Sequence variants of a nanobody designed against a Yersinia putative pili chaperone

The target was a putative pili chaperone protein from Yersinia.

Target sequence: MKLLKILLIVYFACGGYSAYASIQITATRIIFDEKSKEQVIRVNNIGDLPSLVQVWLESDRDSIDSGDVEKEDLPFVISPPVSRINAGKGKSFRVFKTEEAKVKFPRDRETLLWVNVLDIPPEVENDNAKNKLNLAFRTRLKFLYRPIGLSSDPRVAAESVSWVAKRTGKTINIKGENKSPYHISIGKFVVTDGSKKIDLTGGMILPYSNYEFDFKVTDLSNQPIKLFYSYITDLGAFVEKEIILE

Starting nanobody, numbered sequentially along its chain: QVQLVESGGALVQPGGSLRLSCAASGFEFVILSMRWYRQAPGKEREWVAGIDYIADTKSYEDSVKGRFTISRDDARNTVYLQMNSLKPEDTAVYYCAARVFPLSRPRGYSTYWGQGTQVTVSS

The predicted pose of the binder on its target:
Amino acid sequence: MKLLKILLIVYFACGGYSAYASIQITATRIIFDEKSKEQVIRVNNIGDLPSLVQVWLESDRDSIDSGDVEKEDLPFVISPPVSRINAGKGKSFRVFKTEEAKVKFPRDRETLLWVNVLDIPPEVENDNAKNKLNLAFRTRLKFLYRPIGLSSDPRVAAESVSWVAKRTGKTINIKGENKSPYHISIGKFVVTDGSKKIDLTGGMILPYSNYEFDFKVTDLSNQPIKLFYSYITDLGAFVEKEIILE
Amino acid sequence: QVQLVESGGALVQPGGSLRLSCAASGFEFVILSMRWYRQAPGKEREWVAGIDYIADTKSYEDSVKGRFTISRDDARNTVYLQMNSLKPEDTAVYYCAARVFPLSRPRGYSTYWGQGTQVTVSS
């Protein structure tokens, strides 16, 4: 039994990830408007075993495992911070804003934080600890805090990014300016001069900031430079854009 | 930091009983599982029994099934190993180990070990 369970788990882990990724989060990002007192992070267990789930916020996407980042005193409380979720069930994790949020964050822009959702499944039986396959899965979502009174709205802001291209020899510089108080989340970029396409990974344009990159072409073209990209809405939808740059 | 302290080891006659305790103490943590291991002189440490807190399941090594019972007291963060019908081959240092999730610094879990408690079964 224990050797058979170990062999099945090892085989399955080598062949696929979906069988033990049992936790599903219904949102891809969390929008917290200052007018609201709380927001909900809904987590569902679509697997056949219970899981222990922890949810917390951080201000830095990449600081969590270095050991040199101190605990953060963010003005949010998550209730409950940890919960068991039985197979086929769901749990709502409530995020409450404290009064200190008005003082902690800039008033003229959206602040980006990160929600972490850690999924810890039960241990598999083992007659020696070394034969266990123990997995924990961590999912991160953008958490966007919006003070009252921000100008425009996020979709108008995403549509209003101004793009400029400049040619210098075989190098094309692309610059996008975000004059809005919102983060503009971008999926893939595709840049073309009519004869060649360059695929670039997506990114994010910070509030009141520029996004700039170069790409090199093999031939000089008189064709207009075209930029194809998508931006990501509050609900996680991709909206495709085609921009013709002179 | 979390500490584990085992207690209850003693000298007993074959057929006797003992109850081992493993108490976890520390600051802001959640226990994910507790396990008992044992190590006889000149032998490798071996798993004996475990209790998983997520699924609330108990498991035992084949040679102790029916004789040993693992249980927990959540109020005291303590796990017990009731050992009945003890045999000379049960003689070993018994260790507890815990997988613990610290709440103040969520970096996954860590495994902590106790210092061990001696069980001797002889006439």

Binding was never measured, and all structures and outcomes are computed predictions.

In round 1, the L32W/I54L variant was predicted to bind more weakly than the starting design, which remained the running best. Binder L32 in CDR1 had rested on target L52 and I120. Binder I54 in CDR2 had nestled among target P50, S51, L52, I120 and P122, with its backbone hydrogen-bonded to target R84. The variant could not be placed reliably on the target, and neither mutation could be blamed individually.

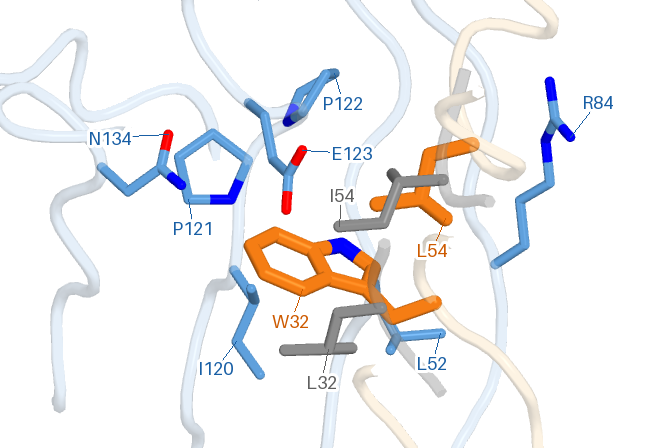
L32W/I54L near target L52, R84 and I120, with old side chains gray, new ones orange and target residues blue. Here and below, any dashes link polar atoms that lie close in one sampled model; a bond that most other predictions lack is treated as absent in the text.

In round 2, the predicted effect of R35N/S104K on binding was neutral, and the pair was not kept. Binder N35 replaced a salt bridge to target E123 with a hydrogen bond, while removing a positive charge from beside target K132, so loss and relief may have balanced. In CDR3, S104 had grazed target K71, and the lysine found no stable partner.

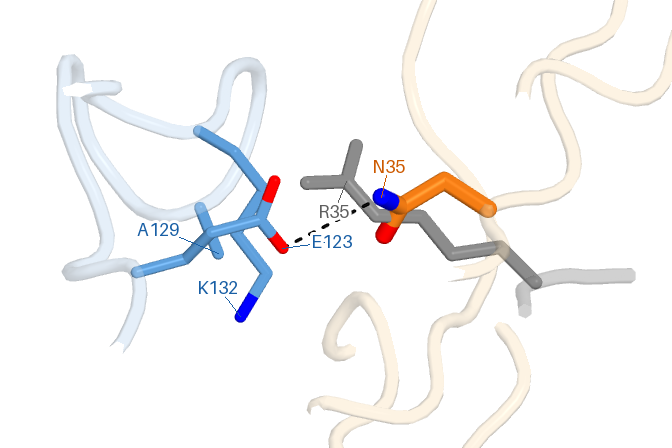
R35N with target E123, A129 and K132.

Round 3 assessed I54E/P106N, whose modelled binding was weaker than that of the running best. No dependable binding geometry emerged. A carboxylate probably suited the largely nonpolar surroundings of binder I54 poorly, although losing the rigid P106, which had brushed target Q54 and W56, may also have mattered.

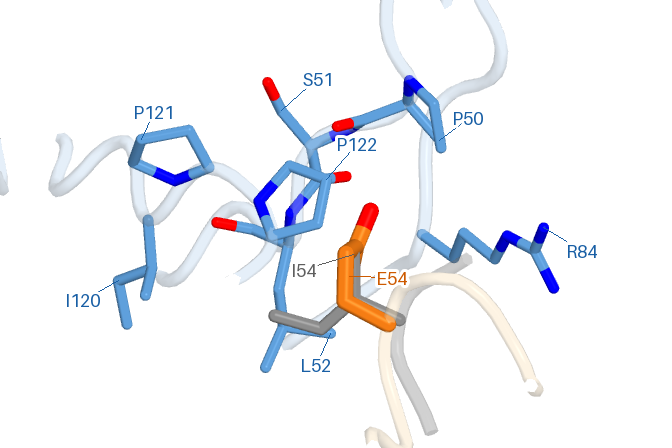
I54E with target P50, L52, I120 and P122.

In round 4, predicted engagement of the target by the F101L variant intensified greatly, making it the running best. This CDR3 leucine retained the phenylalanine's contacts with target Q54 and I120 and also reached target V82, while binder R107 gained contact with target V69. The smaller, branched side chain probably fitted this strand surface better than a flat ring.

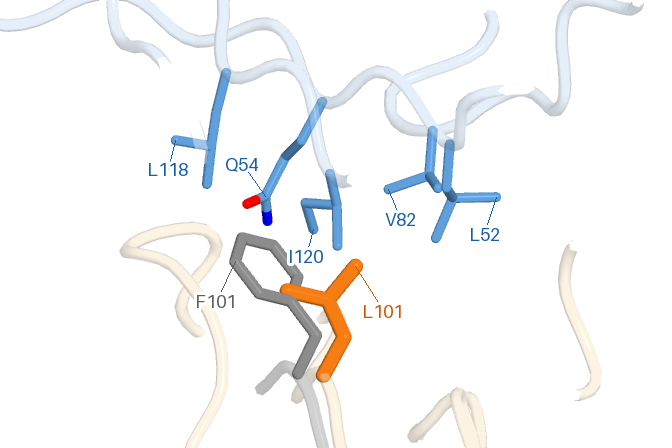
F101L with target Q54, V82 and I120.

In round 5, L103F likely disfavored complex formation and was dropped. Both side chains lay against target V82, but binder Y109 lost its contact with target I120. The ring found no additional partner and may have displaced another part of CDR3.

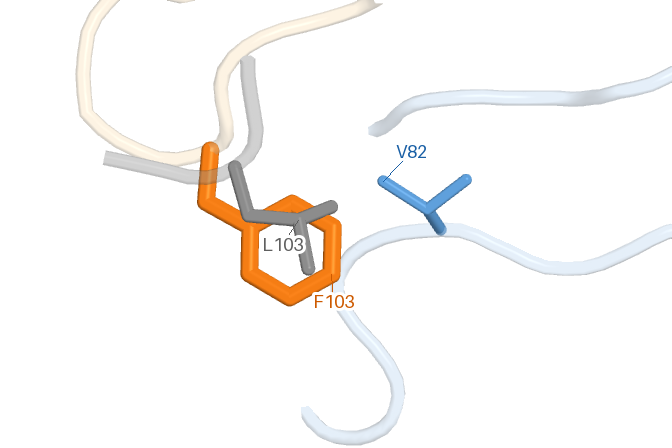
L103F with target V82.

In round 6, the modelled bond between the I54L/R99K variant and the target was far weaker than in the running best. Binder L54 kept the backbone hydrogen bond but traded contact with target I120 for packing against target R84 and P121. Binder K99 formed a salt bridge with target E123, which the arginine had simply leaned on. A need for isoleucine's particular shape is plausible, but I54L was never tested alone.

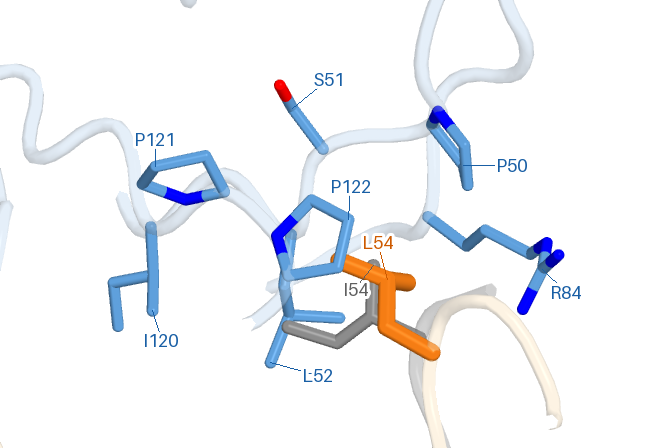
I54L with target R84, I120, P121 and P122.

In round 7, the computed effect of G108R on binding was neutral, leaving the running best unchanged. The glycine's backbone hydrogen bond to target Q54 gave way to a bond from arginine to the backbone of target S66. Binder R105 gained a hydrogen bond to the backbone of target G67, and binder R107 left target V69 for contact with target W56 and a salt bridge with target E58. Binder L101 lost target V82, and these changes apparently cancelled out.

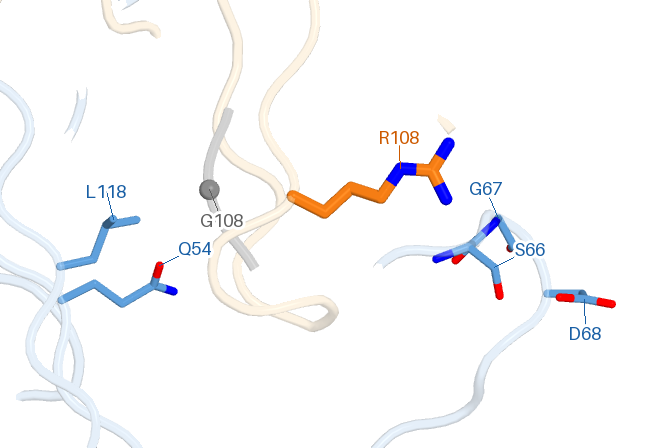
G108R with target Q54, S66 and G67.

Round 8 examined I54N, whose predicted binding was far weaker than that of the running best. The variant had no reliable placement on the target. This single mutation isolated binder position 54 and suggested that a polar amide, despite its similar size, could not replace hydrocarbon against target P50, L52, I120 and P122.

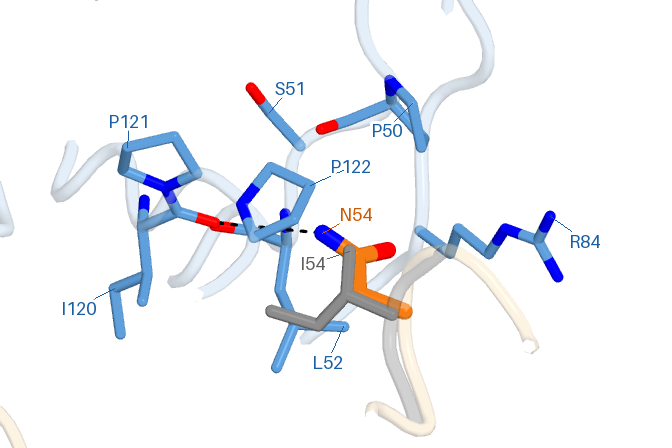
I54N with target P50, L52, I120 and P122.

In round 9, modelled engagement by the R105W/Y109H variant persisted essentially unchanged, and the pair was not retained. Binder R105 had only skimmed target V69, whereas tryptophan spread across target V69, E70 and K71. At binder position 109, contact shifted from target I120 to N134. The broader loop contact either added little or was offset by that shift.

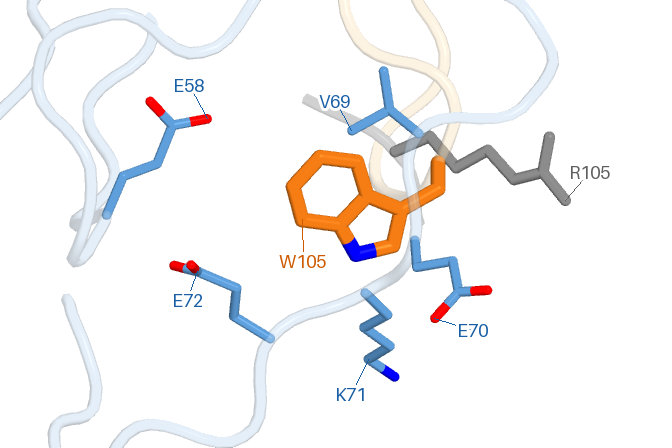
R105W with target V69, E70 and K71.

In round 10, R107G/G108R likely favored complex formation and joined F101L in the running best. Binder R107 had contacted target V69 and hydrogen-bonded to the backbone of target S66. The new G107 took over the backbone hydrogen bond to target Q54 from G108, while R108 bonded to the backbone of target I64 and lay against target G67. Binder S104 gained a backbone-to-backbone hydrogen bond with target K71, although binder L101 and L103 lost target I120 and V82, respectively. Since G108R alone had been neutral, the neighboring glycine may have let the loop accommodate the arginine without giving up target Q54.

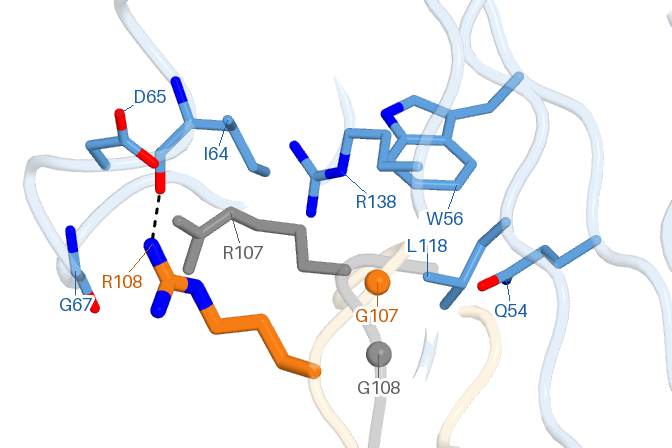
R107G/G108R with target Q54, I64 and G67.

In the A55V variant of round 11, the predicted bond with the target was weaker than in the running best. This CDR2 valine added target P50 to the alanine's contact with target P122, but binder L101 lost target V82. The extra bulk may have shifted how the nanobody sat.

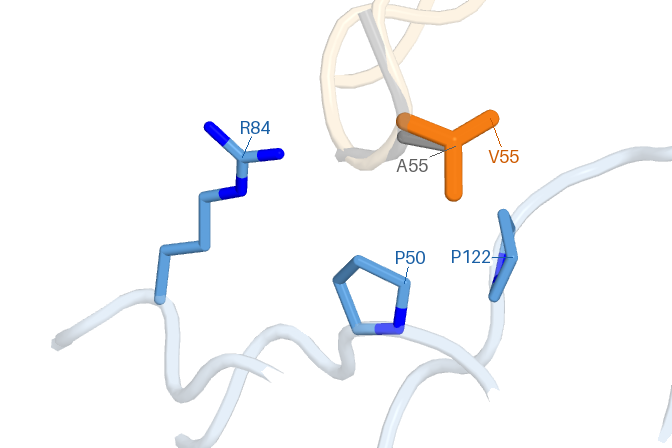
A55V with target P50, R84 and P122.

In round 12, the modelled effect of R105K/R108K on binding was neutral, and both arginines stayed. Neither lysine held a lasting contact, so the salt bridge from binder R105 to target E70 disappeared, as did the links from binder R108 to target I64 and G67. These interactions seemed to contribute little.

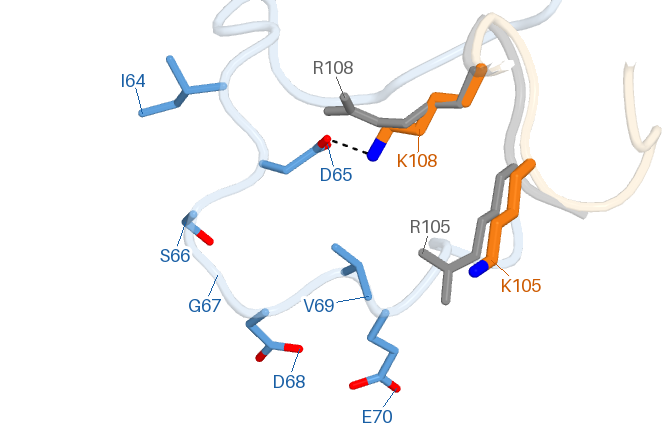
R105K/R108K with target I64, G67 and E70.

Round 13 assessed S104N/R108K, whose computed binding was on par with that of the running best, and neither mutation was kept. Binder N104 preserved the hydrogen bond with target K71, as a backbone-to-backbone interaction would allow. Binder K108 only brushed target D65, and binder L101 lost target V82. That same loss had accompanied a worse result in round 11, so it did not by itself explain the outcomes.

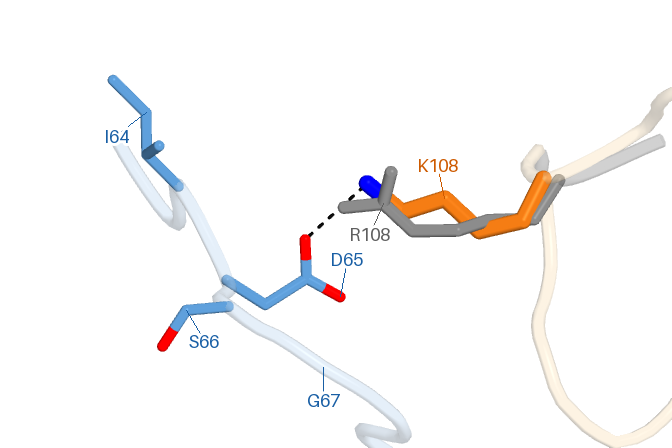
R108K with target I64, D65 and G67.

In round 14, predicted engagement by the P102S/Y109I variant intensified, and it became the running best. Binder P102 had lacked a steady partner, whereas S102 hydrogen-bonded through its backbone to target Q54. Replacing proline frees a backbone NH and loosens the chain, which may have permitted this bond. Binder I109 kept the tyrosine's contact with target I120 but not with A136. Binder A55 gained target P50, L101 regained target I120, and R99 lost its packing against target E123. The two mutations' contributions were not separated.

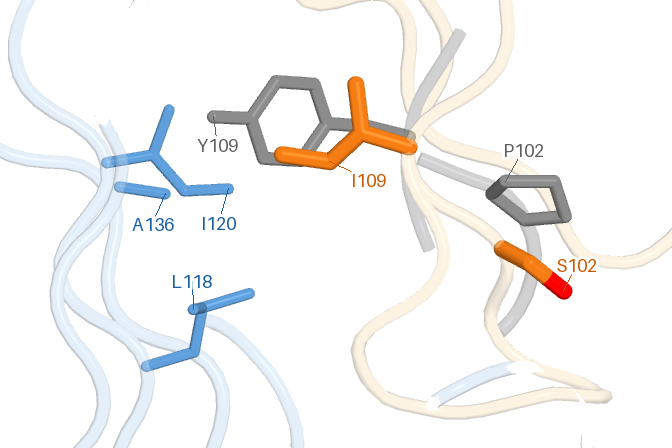
P102S/Y109I with target L118, I120 and A136.

In round 15, R105N likely left complex formation unaffected and was not adopted. The arginine's salt bridge with target E70 and hydrogen bond to the backbone of target D68 gave way to a glancing contact with target K71. Binder S104 and P106 lost their hold on that lysine, while binder L103 regained target V82, perhaps in compensation.

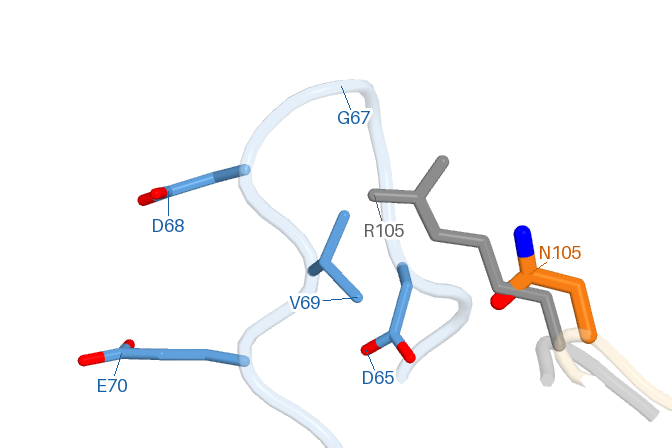
R105N with target D68, V69 and E70.

In the S33G/K58T variant of round 16, the bond with the target was predicted to be about as strong as in the running best, which was retained. Glycine removed the hydrogen bond from binder S33 to target E123, and binder position 58 made no persistent contact with either side chain. Binder R105 gained packing against target E70. The serine may have been dispensable because other binder residues also engaged target E123.

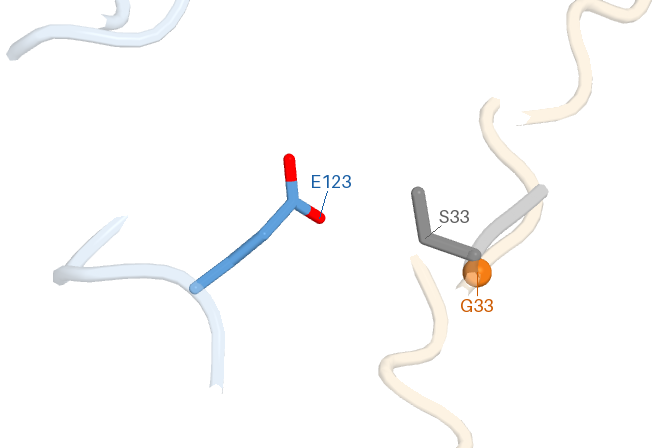
S33G with target E123.

The overall best design came from round 14 and carried F101L/P102S/R107G/G108R/Y109I, all in CDR3. Its interface was modelled with confidence, and its predicted binding was far better than that of the start.

Final sequence: QVQLVESGGALVQPGGSLRLSCAASGFEFVILSMRWYRQAPGKEREWVAGIDYIADTKSYEDSVKGRFTISRDDARNTVYLQMNSLKPEDTAVYYCAARVLSLSRPGRISTYWGQGTQVTVSS

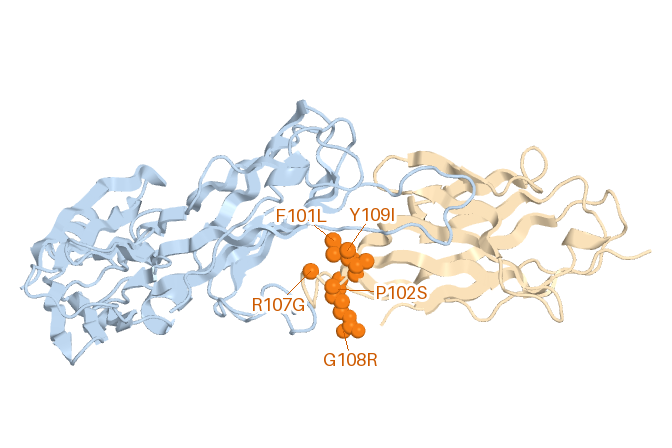
The final complex, with the target pale blue, the binder pale orange and side chains that differ from the start as orange spheres.

Overall, the predictions favored closely fitting aliphatic side chains on the target's nonpolar surface. The clearest cases were binder I54, against target P50, L52, I120 and P122, and binder L101, against target Q54, V82 and I120. They also favored a CDR3 whose backbone could hydrogen-bond to target Q54, as it did at S102 and G107, although these arrived in pairs with I109 and R108. Polar binder residues S33, R35 and R99 surrounded target E123, and variants altering either of the first two were tolerated. Binder positions 104, 105 and 108 accepted other side chains with little predicted effect.

The predictions argued against replacing binder I54, since asparagine alone was strongly unfavorable and every variant containing leucine or glutamate there also fared worse. They likewise argued against extra bulk at three binder positions, preferring alanine to valine at 55 and leucine to phenylalanine at 101 and 103.